Designing a minibinder against a Streptococcus biotin ligase

The target is biotin--[biotin carboxyl-carrier protein] ligase from Streptococcus, possibly a single domain of it.

Target sequence: MSLHIQPNLPYEKLPSYTLLVAAAVFKAIKNLTMIEVDIKWVNDIYFKNKKIAGILTEAMTSVETGLVTDVIIGLGINFAIDDFPDDLKEKAGSLFMPPAPISRNELISEIWNCFYNTDSDELLYIYKERSIVLGKEVTFQLDGKVKKGLAKEISEFGRLQVELEDKHTIWLNSGEISLTNW

Starting binder sequence: EEEEEEVEVESEDDGRVVRFVAFEDEDGGRVILVEVEYEEDDDFLVLVIAFLRNEENIPRAIEIAARLWNR

Predicted starting complex, target first:
């Protein structure tokens, strides 16, 4: 089994490890608990319409070659939280009500197993199948203007294809654009 | 045959433990799994997966775990 992380490419040509990890999280949770979480492009995981997890990805480039040499993918999960600050109660949720039916270590191990052992094509398929934005109208800000469009596709590089009202399509980069409504 | 190398590094600022498991892939890279554990706190989970060619970036992986923990 080969690792999905293969650096030594320009940043824009790397697969989206954020997408792969999000899909691995879905698969691991389902394998252990039968819970089916949802994924919001780019890096958010939802359950019962509240955010329960986020993913942060950093890549480091050699100044000498311009190629990526290091990739760091961080994942934080609200695992068994029953109380959130008042300003977060409508937005944040938790995977479990305390007590959790599995340990944190069990989930960590299964996430690693799914990420390491599942083909990237299957992980991308999972990501797209669990997306809460595909097939829906989304609102976003581009060049200081609010725009709307139909979310059509997610690429292996983590970009979101949106069809605008005039039927023109554009690709949104996760590092530059965040969805404000979906 | 690939062999797992487990390395444990502890951070003791506030009673937390940070653990690493390191593997070498066939290209000489490392994959680091980071777990953060706090005494009496089991409500949040942090995992860091890092492919590092430069060991100087291990502290950055630890920093990312800490940022996620402090949410």
């Amino acid at each position: 089994m080969s690792l999905h992380i293969q650096p030594n490419l320009p940043y824009e040509k790397l697969p989206s490890y954020t997408l792969l990890v999000a899909a691995a999280v879905f698969k691991a949770i389902k394998n252990l608990t039968m819970i089916e979480v949802d994924i919001k492009w780019v890096n958010d995981i939802y359950f019962k319409n509240k955010k329960i997890a986020g993913i942060l990805t950093e890549a480091m480039t050699s100044v000498e070659t311009g190629l990526v040499t290091d990739v760091i993918i961080g994942l934080g999960i609200n695992f068994a939280i029953d109380d959130f600050p008042d300003d977060l109660k409508e937005k944040a949720g938790s995977l479990f009500m305390p007590p959790a039916p599995i340990s944190r270590n069990e989930l960590i191990s299964e996430i690693w197993n799914c990420f390491y052992n599942t083909d990237s094509d299957e992980l991308l398929y999972i990501y797209k199948e669990r997306s809460i934005v595909l097939g829906k109208e989304v609102t976003f800000q581009l060049d200081g203007k609010v725009k709307k469009g139909l979310a059509k596709e997610i690429s292996e590089f983590g970009r979101l294809q949106v069809e605008l009202e005039d039927k023109h399509t554009i690709w949104l980069n996760s590092g530059e654009i965040s969805l404000t409504n979906w | 045959e690939e062999e797992e190398e487990e390395v444990e590094v502890e951070s003791e600022d506030d009673g937390r433990v940070v653990r690493f498991v390191a593997f070498e892939d066939e290209d000489g890279g490392r994959v680091i799994l980071v777990e953060v554990e706090y005494e009496e706190d089991d409500d949040f989970l942090v995992l860091v997966i890092a492919f590092l060619r430069n060991e100087e970036n291990i502290p950055r992986a630890i920093e990312i775990a800490a940022r996620l923990w402090n949410r």

Every structure and binding outcome here is a computed estimate, presumably a sensible one, and none has been measured.

1. Q: What happens when the binder takes L33V and E35H in its third strand and L47R in its fourth? A: Predicted affinity decreases sharply. The model can no longer place the binder reliably, so the new contacts are unknown. Originally L33 has no lasting contact, E35 lies against target I108, and L47 forms backbone hydrogen bonds with target L75 while nestling among L75, I108 and I111. A charged arginine in that greasy patch is a plausible cause, but this round cannot separate the edits. The starting design is kept.

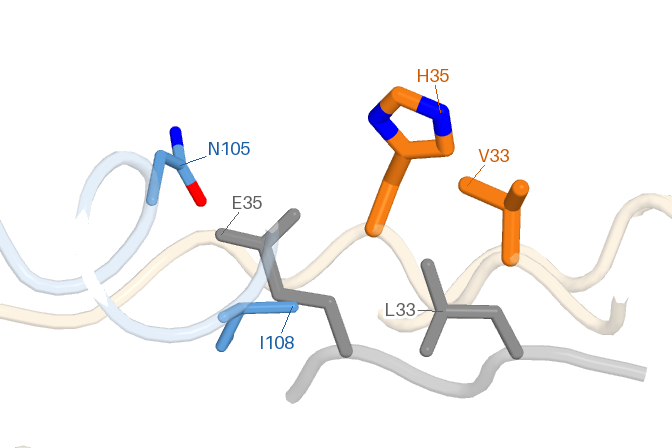
Binder edits E35H and L33V, overlaid on the earlier pose near target N105 and I108, with old side chains gray, new ones orange and target residues blue. Dashes in these pictures mark polar contacts in a single prediction; the text counts only contacts that most of the models share.

2. Q: How does V46A, in the fourth strand, compare with the starting design? A: The variant is predicted to bind far more weakly. V46 only grazes target L75 and I108, yet with alanine no dependable binding arrangement emerges. Such faint contacts do not explain the loss. Valine suits β-strands better than alanine, so it may help hold the binding strand in shape.

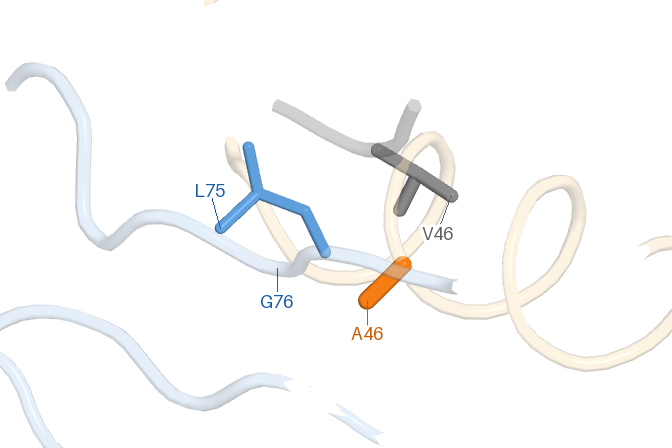
Binder edit V46A, overlaid on the earlier pose beside target L75 and G76.

3. Q: What comes of L45V in the fourth strand, with R53S and N54Y in the loop after it? A: Predicted binding is weaker. V45 keeps its backbone pairing with target I77 and most of leucine's contacts, but falls short of L107. S53 adds a hydrogen bond to the backbone of target T69. Y54 still touches T69 and keeps a backbone bond to target D70, but loses asparagine's side-chain hydrogen bonds to both. Those lost bonds may contribute, though no edit is tested alone.

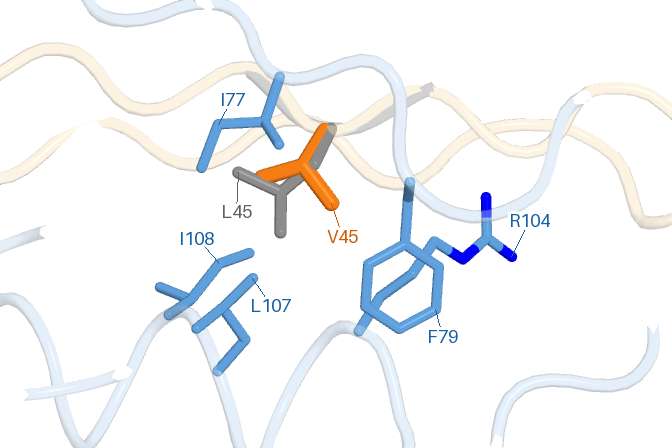
Binder edit L45V with target I77, F79, R104, L107 and I108.

4. Q: What is the effect of F44Y in the fourth strand, R53G in the loop and N57Y in the helix? A: The calculation disfavors this combination. Y44 lies over target G76, I77 and N78 just as phenylalanine does. G53 gains a backbone bond with target T69 but has no side chain to rest against it. Y57 still touches target M60, while asparagine's hydrogen bond to D70 becomes mere contact. The changes near T69 and D70 look the likelier cause.

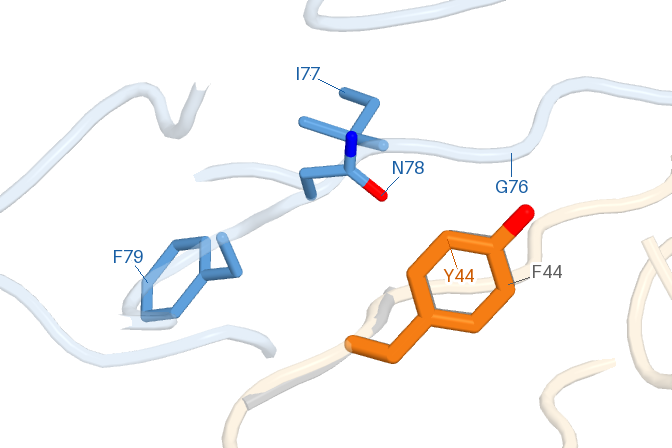
Binder edit F44Y with target G76, I77, N78 and F79.

5. Q: How does the binder fare with F51D in the fourth strand and N57A and L68Q in the helix? A: Predicted affinity decreases. D51 gives up phenylalanine's contact with target I5 and its backbone pairing with V71, touching Q6 instead. A57 loses the hydrogen bond to target D70 and only brushes M60 and I72. Q68 stays against target G74 and L75, reaches L56, and bonds to the backbones of G54 and G74. The whole binder shifts: E35 gains a salt bridge to target R104, while D41 and F44 lose their backbone bonds to it. The new polar contacts apparently do not repay the losses.

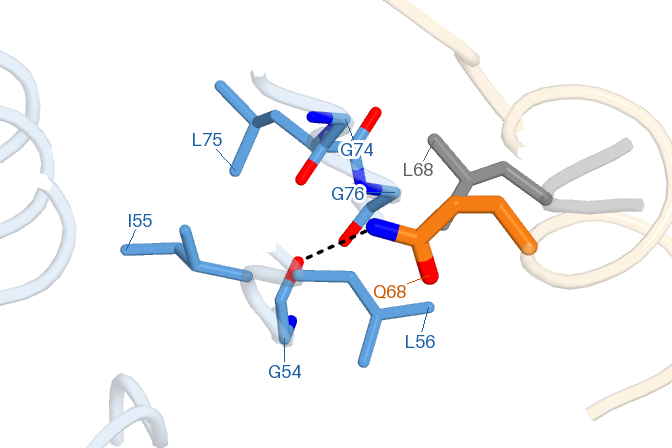
Binder edit L68Q with target G54, I55, L56, G74, L75 and G76.

6. Q: What do F23L, L33D and F51L, in the second, third and fourth strands, do together? A: The variant is predicted to bind more weakly. L23 leaves target W112 and touches L3 instead. D33, where leucine had no lasting contact, hydrogen-bonds to W112, and binder L47 now reaches W112 too. L51 keeps the pairing with target V71 and the contact with I5, and adds P7. Trading aromatic rings for leucines and bringing a charge to a largely nonpolar face may both be costly, but the blame cannot be divided.

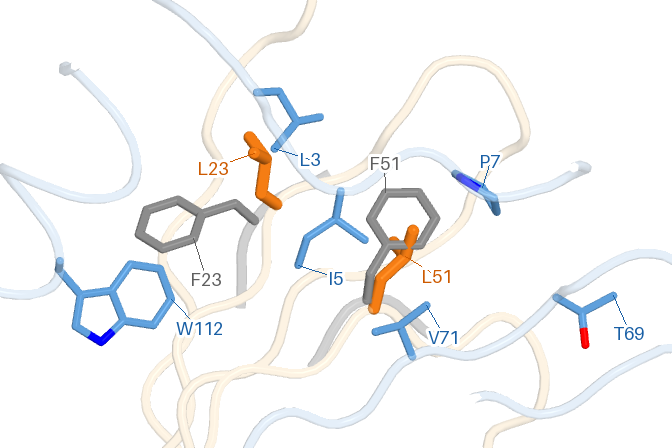
Binder edits F51L and F23L with target L3, I5, P7, T69, V71 and W112.

7. Q: What does the loop edit R53L do alone? A: Predicted binding is weaker. Leucine keeps arginine's contact with target T69 and the backbone bond to D70, and adds a contact with P7 and a backbone bond with T69. The contacts therefore do not explain the result. Arginine may suit a loop beside the acidic D70, which would also fit the serine and glycine variants. The starting design remains the best design so far.

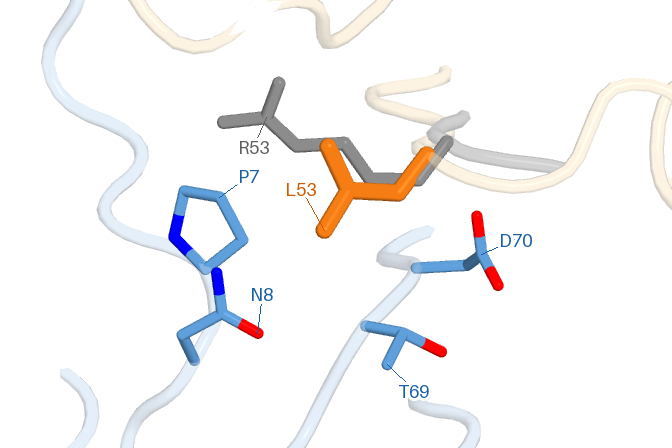
Binder edit R53L with target P7, N8, T69 and D70.

8. Q: How does G29Q, in the third strand, affect the design? A: Predicted affinity increases. Neither glycine nor glutamine keeps any contact with the target. Elsewhere, binder F51 gains a contact with target Y116, and L47 loses its side-chain contact with L75. These shifts offer no clear explanation, though replacing a flexible glycine may steady the binder's sheet. G29Q is carried forward in the best design so far.

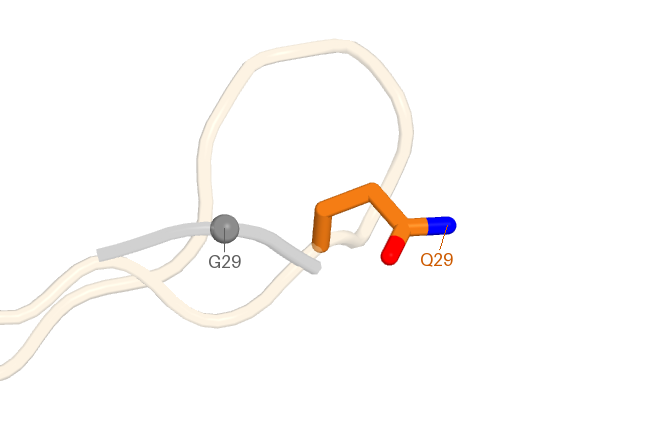
Binder edit G29Q, with the earlier binder overlaid on the new pose and no target residue near enough to draw.

9. Q: What follows from adding the loop edits V7S and D43G, with L45I in the fourth strand? A: This variant is predicted to bind more tightly. Position 7 stays clear of the target. G43 keeps the backbone bonds with target F79 and A80 but no longer touches I81. I45 keeps the pairing with target I77 and contacts with I77, F79 and I108, letting go of R104 and L107. Elsewhere, binder E35 gains a hydrogen bond to target Y116, and L47 settles against L75 and I111. Binder D41 and D42 lose polar links to R104, and F51 leaves Y116. Isoleucine may favor the strand and glycine may ease the turn into it, but neither can claim the credit. All three edits join G29Q in the best design so far.

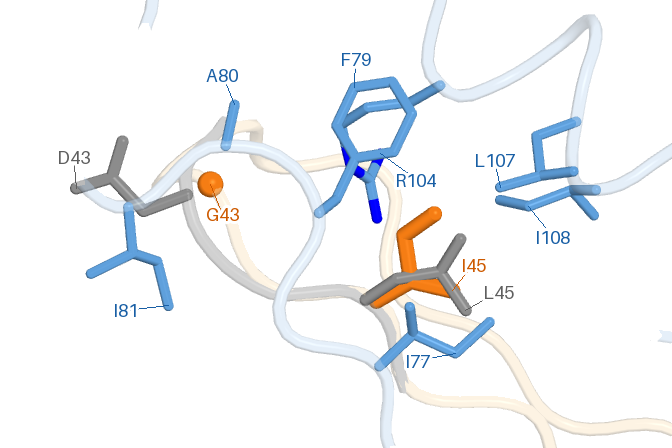
Binder edits L45I and D43G with target I77, F79, A80, I81, R104, L107 and I108.

10. Q: What does E1R do at the binder's N-terminus? A: Predicted affinity is essentially unchanged. Neither side chain holds a contact with the target, which probably explains why reversing the charge matters so little. The edit is not kept.

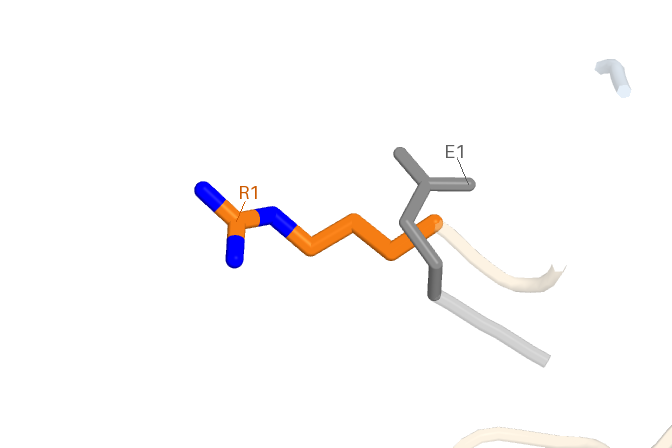
Binder edit E1R, with no target residue near enough to draw.

11. Q: How do L33F in the third strand and I45V and L52M in the fourth compare with the best design so far? A: Predicted binding is much weaker. F33 loses leucine's faint touch on target Y116, while M52 keeps the contact with D70 and adds I72. V45 still pairs with the backbone of target I77, but its side chain loses I77 and touches R104. Also gone are the bonds from binder E35 to Y116 and F44 to R104, and L47's contact with I111. Valine at 45 appears in round 3 too and may underfill this site, although both rounds include other edits.

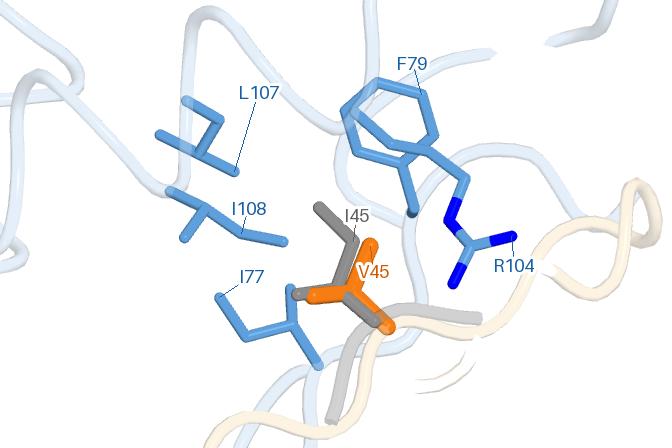
Binder edit I45V with target I77, F79, R104, L107 and I108.

12. Q: What results from E1R and E3L near the N-terminus, with E35D in the third strand? A: The calculation disfavors the variant. Positions 1 and 3 stay clear of the target. The shorter D35 loses glutamate's hydrogen bond to target Y116 and lies against W112 instead. Binder I45 and L47 also lose side-chain contacts with I77 and I111, respectively. Since E1R alone is neutral and E3L touches nothing here, E35D is the likeliest cause.

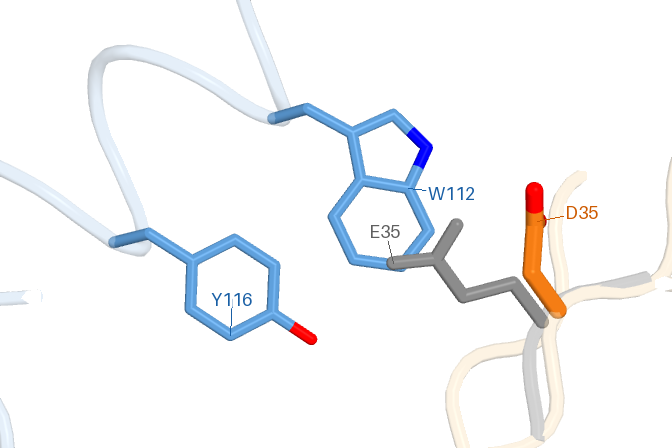
Binder edit E35D with target W112 and Y116.

13. Q: What does E3L do by itself? A: Predicted binding stays about the same. Leucine picks up a contact with target M1 that glutamate lacks, but a touch between chain ends is probably worth little. This strengthens the case against E35D in round 12. The edit is not kept.

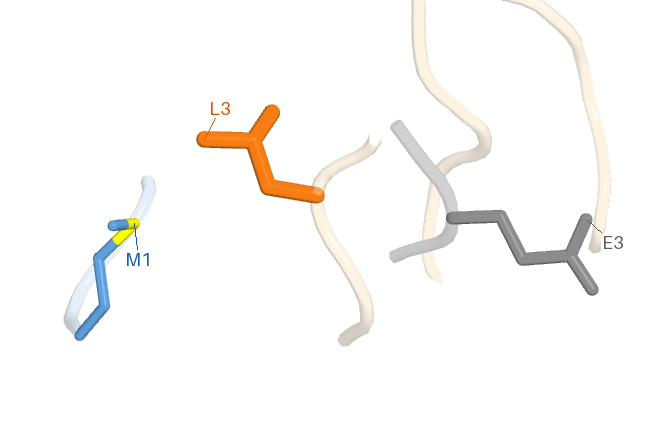
Binder edit E3L near target M1, with the earlier binder overlaid on the new pose.

14. Q: What is the effect of N57G in the helix? A: Predicted affinity decreases steeply. Asparagine rests against target M60 and hydrogen-bonds to D70, and glycine does neither. The neighboring loop suffers as well: binder R53 loses its backbone bond with T69, and N54 loses side-chain and backbone bonds to D70. N57 thus appears to support a network around D70, consistent with the tyrosine and alanine variants, which also lack its hydrogen bond. Glycine may additionally loosen the helix.

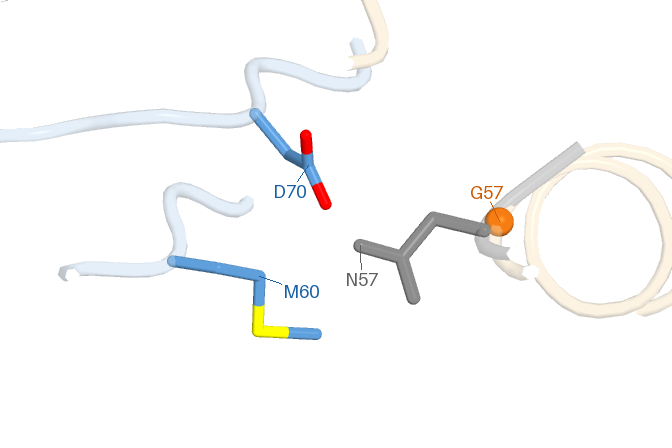
Binder edit N57G with target M60 and D70.

15. Q: How does the binder respond to E2N, near its N-terminus? A: The calculation shows no clear preference. Position 2 has no lasting target contact with either residue, so its charge seems dispensable. The best design so far stands.

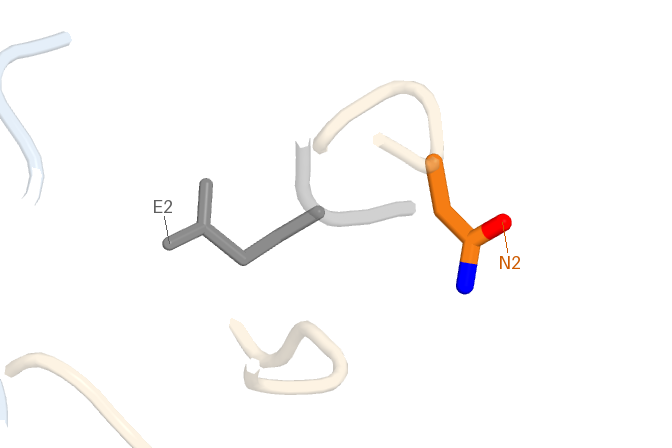
Binder edit E2N, with the earlier binder overlaid on the new pose and no target residue near enough to draw.

16. Q: What does V9E do in the first strand? A: The variant is predicted to bind about as tightly. Neither valine nor glutamate engages the target, so the added charge presumably stays out of the way. The edit is not kept.

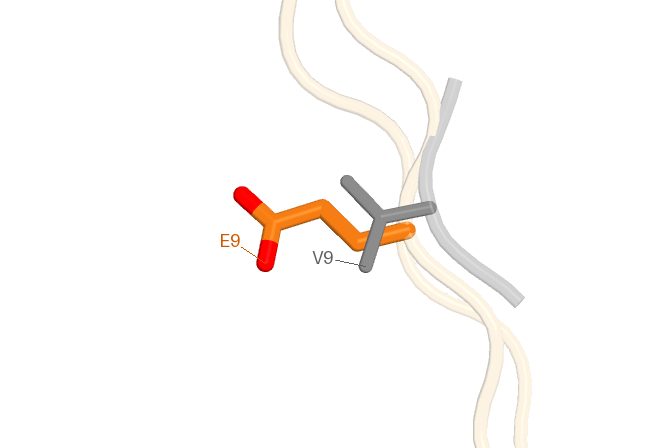
Binder edit V9E, with no target residue near enough to draw.

17. Q: What comes of P59R in the helix? A: Predicted affinity holds level. Neither proline nor arginine makes a lasting target contact, and any change to the helix appears to matter little. The edit is not kept.

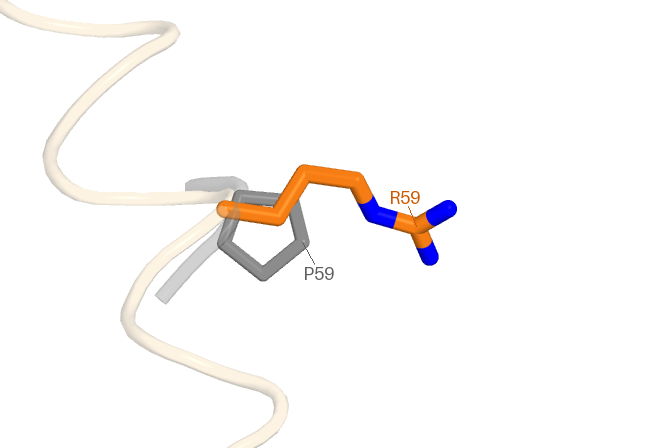
Binder edit P59R, with no target residue near enough to draw.

The best design overall comes from round 9 and carries V7S, G29Q, D43G and L45I. Its predicted binding is much stronger than the starting design's, and its interface is modelled with confidence.

Final binder sequence: EEEEEESEVESEDDGRVVRFVAFEDEDGQRVILVEVEYEEDDGFIVLVIAFLRNEENIPRAIEIAARLWNR

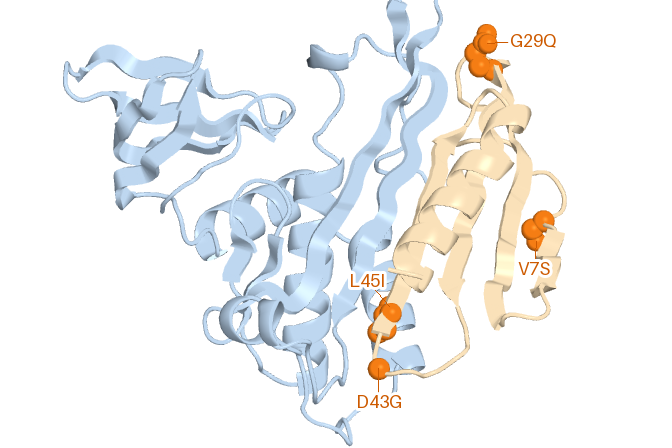
The whole final complex, with the target pale blue, the binder pale orange and side chains that differ from the start as orange spheres.

The predictions favor a binder that extends the target's β-sheet, with binder G43, I45, L47, I49, F51 and R53 pairing through their backbones along the target from A80 back to T69. The strand's side chains should be sizeable and nonpolar: F44 over target G76 to N78, I45 against I77, F79 and I108, and L47, I49 and F51 covering I108, I111, W112, F115 and I5. The binder's helix covers target I72 and G74 with A61, I64 and L68.

Around this core, the predictions favor specific polar partners. Binder N54 and N57 hydrogen-bond to target D70, R60 forms a salt bridge with E58, E35 reaches Y116, and the loop around D41 holds R104. Arginine is preferred at 53, and glutamine over glycine at 29, though the contacts explain neither preference.

The clearest edits to avoid are V46A, R53L and N57G, each disfavored alone. Combined edits also argue, less firmly, against charges at 47 or 51, valine at 45, aspartate at 35 and losing the asparagine at 54. Binder positions 1, 2, 3, 9 and 59 tolerate the edits tried, with no predicted gain.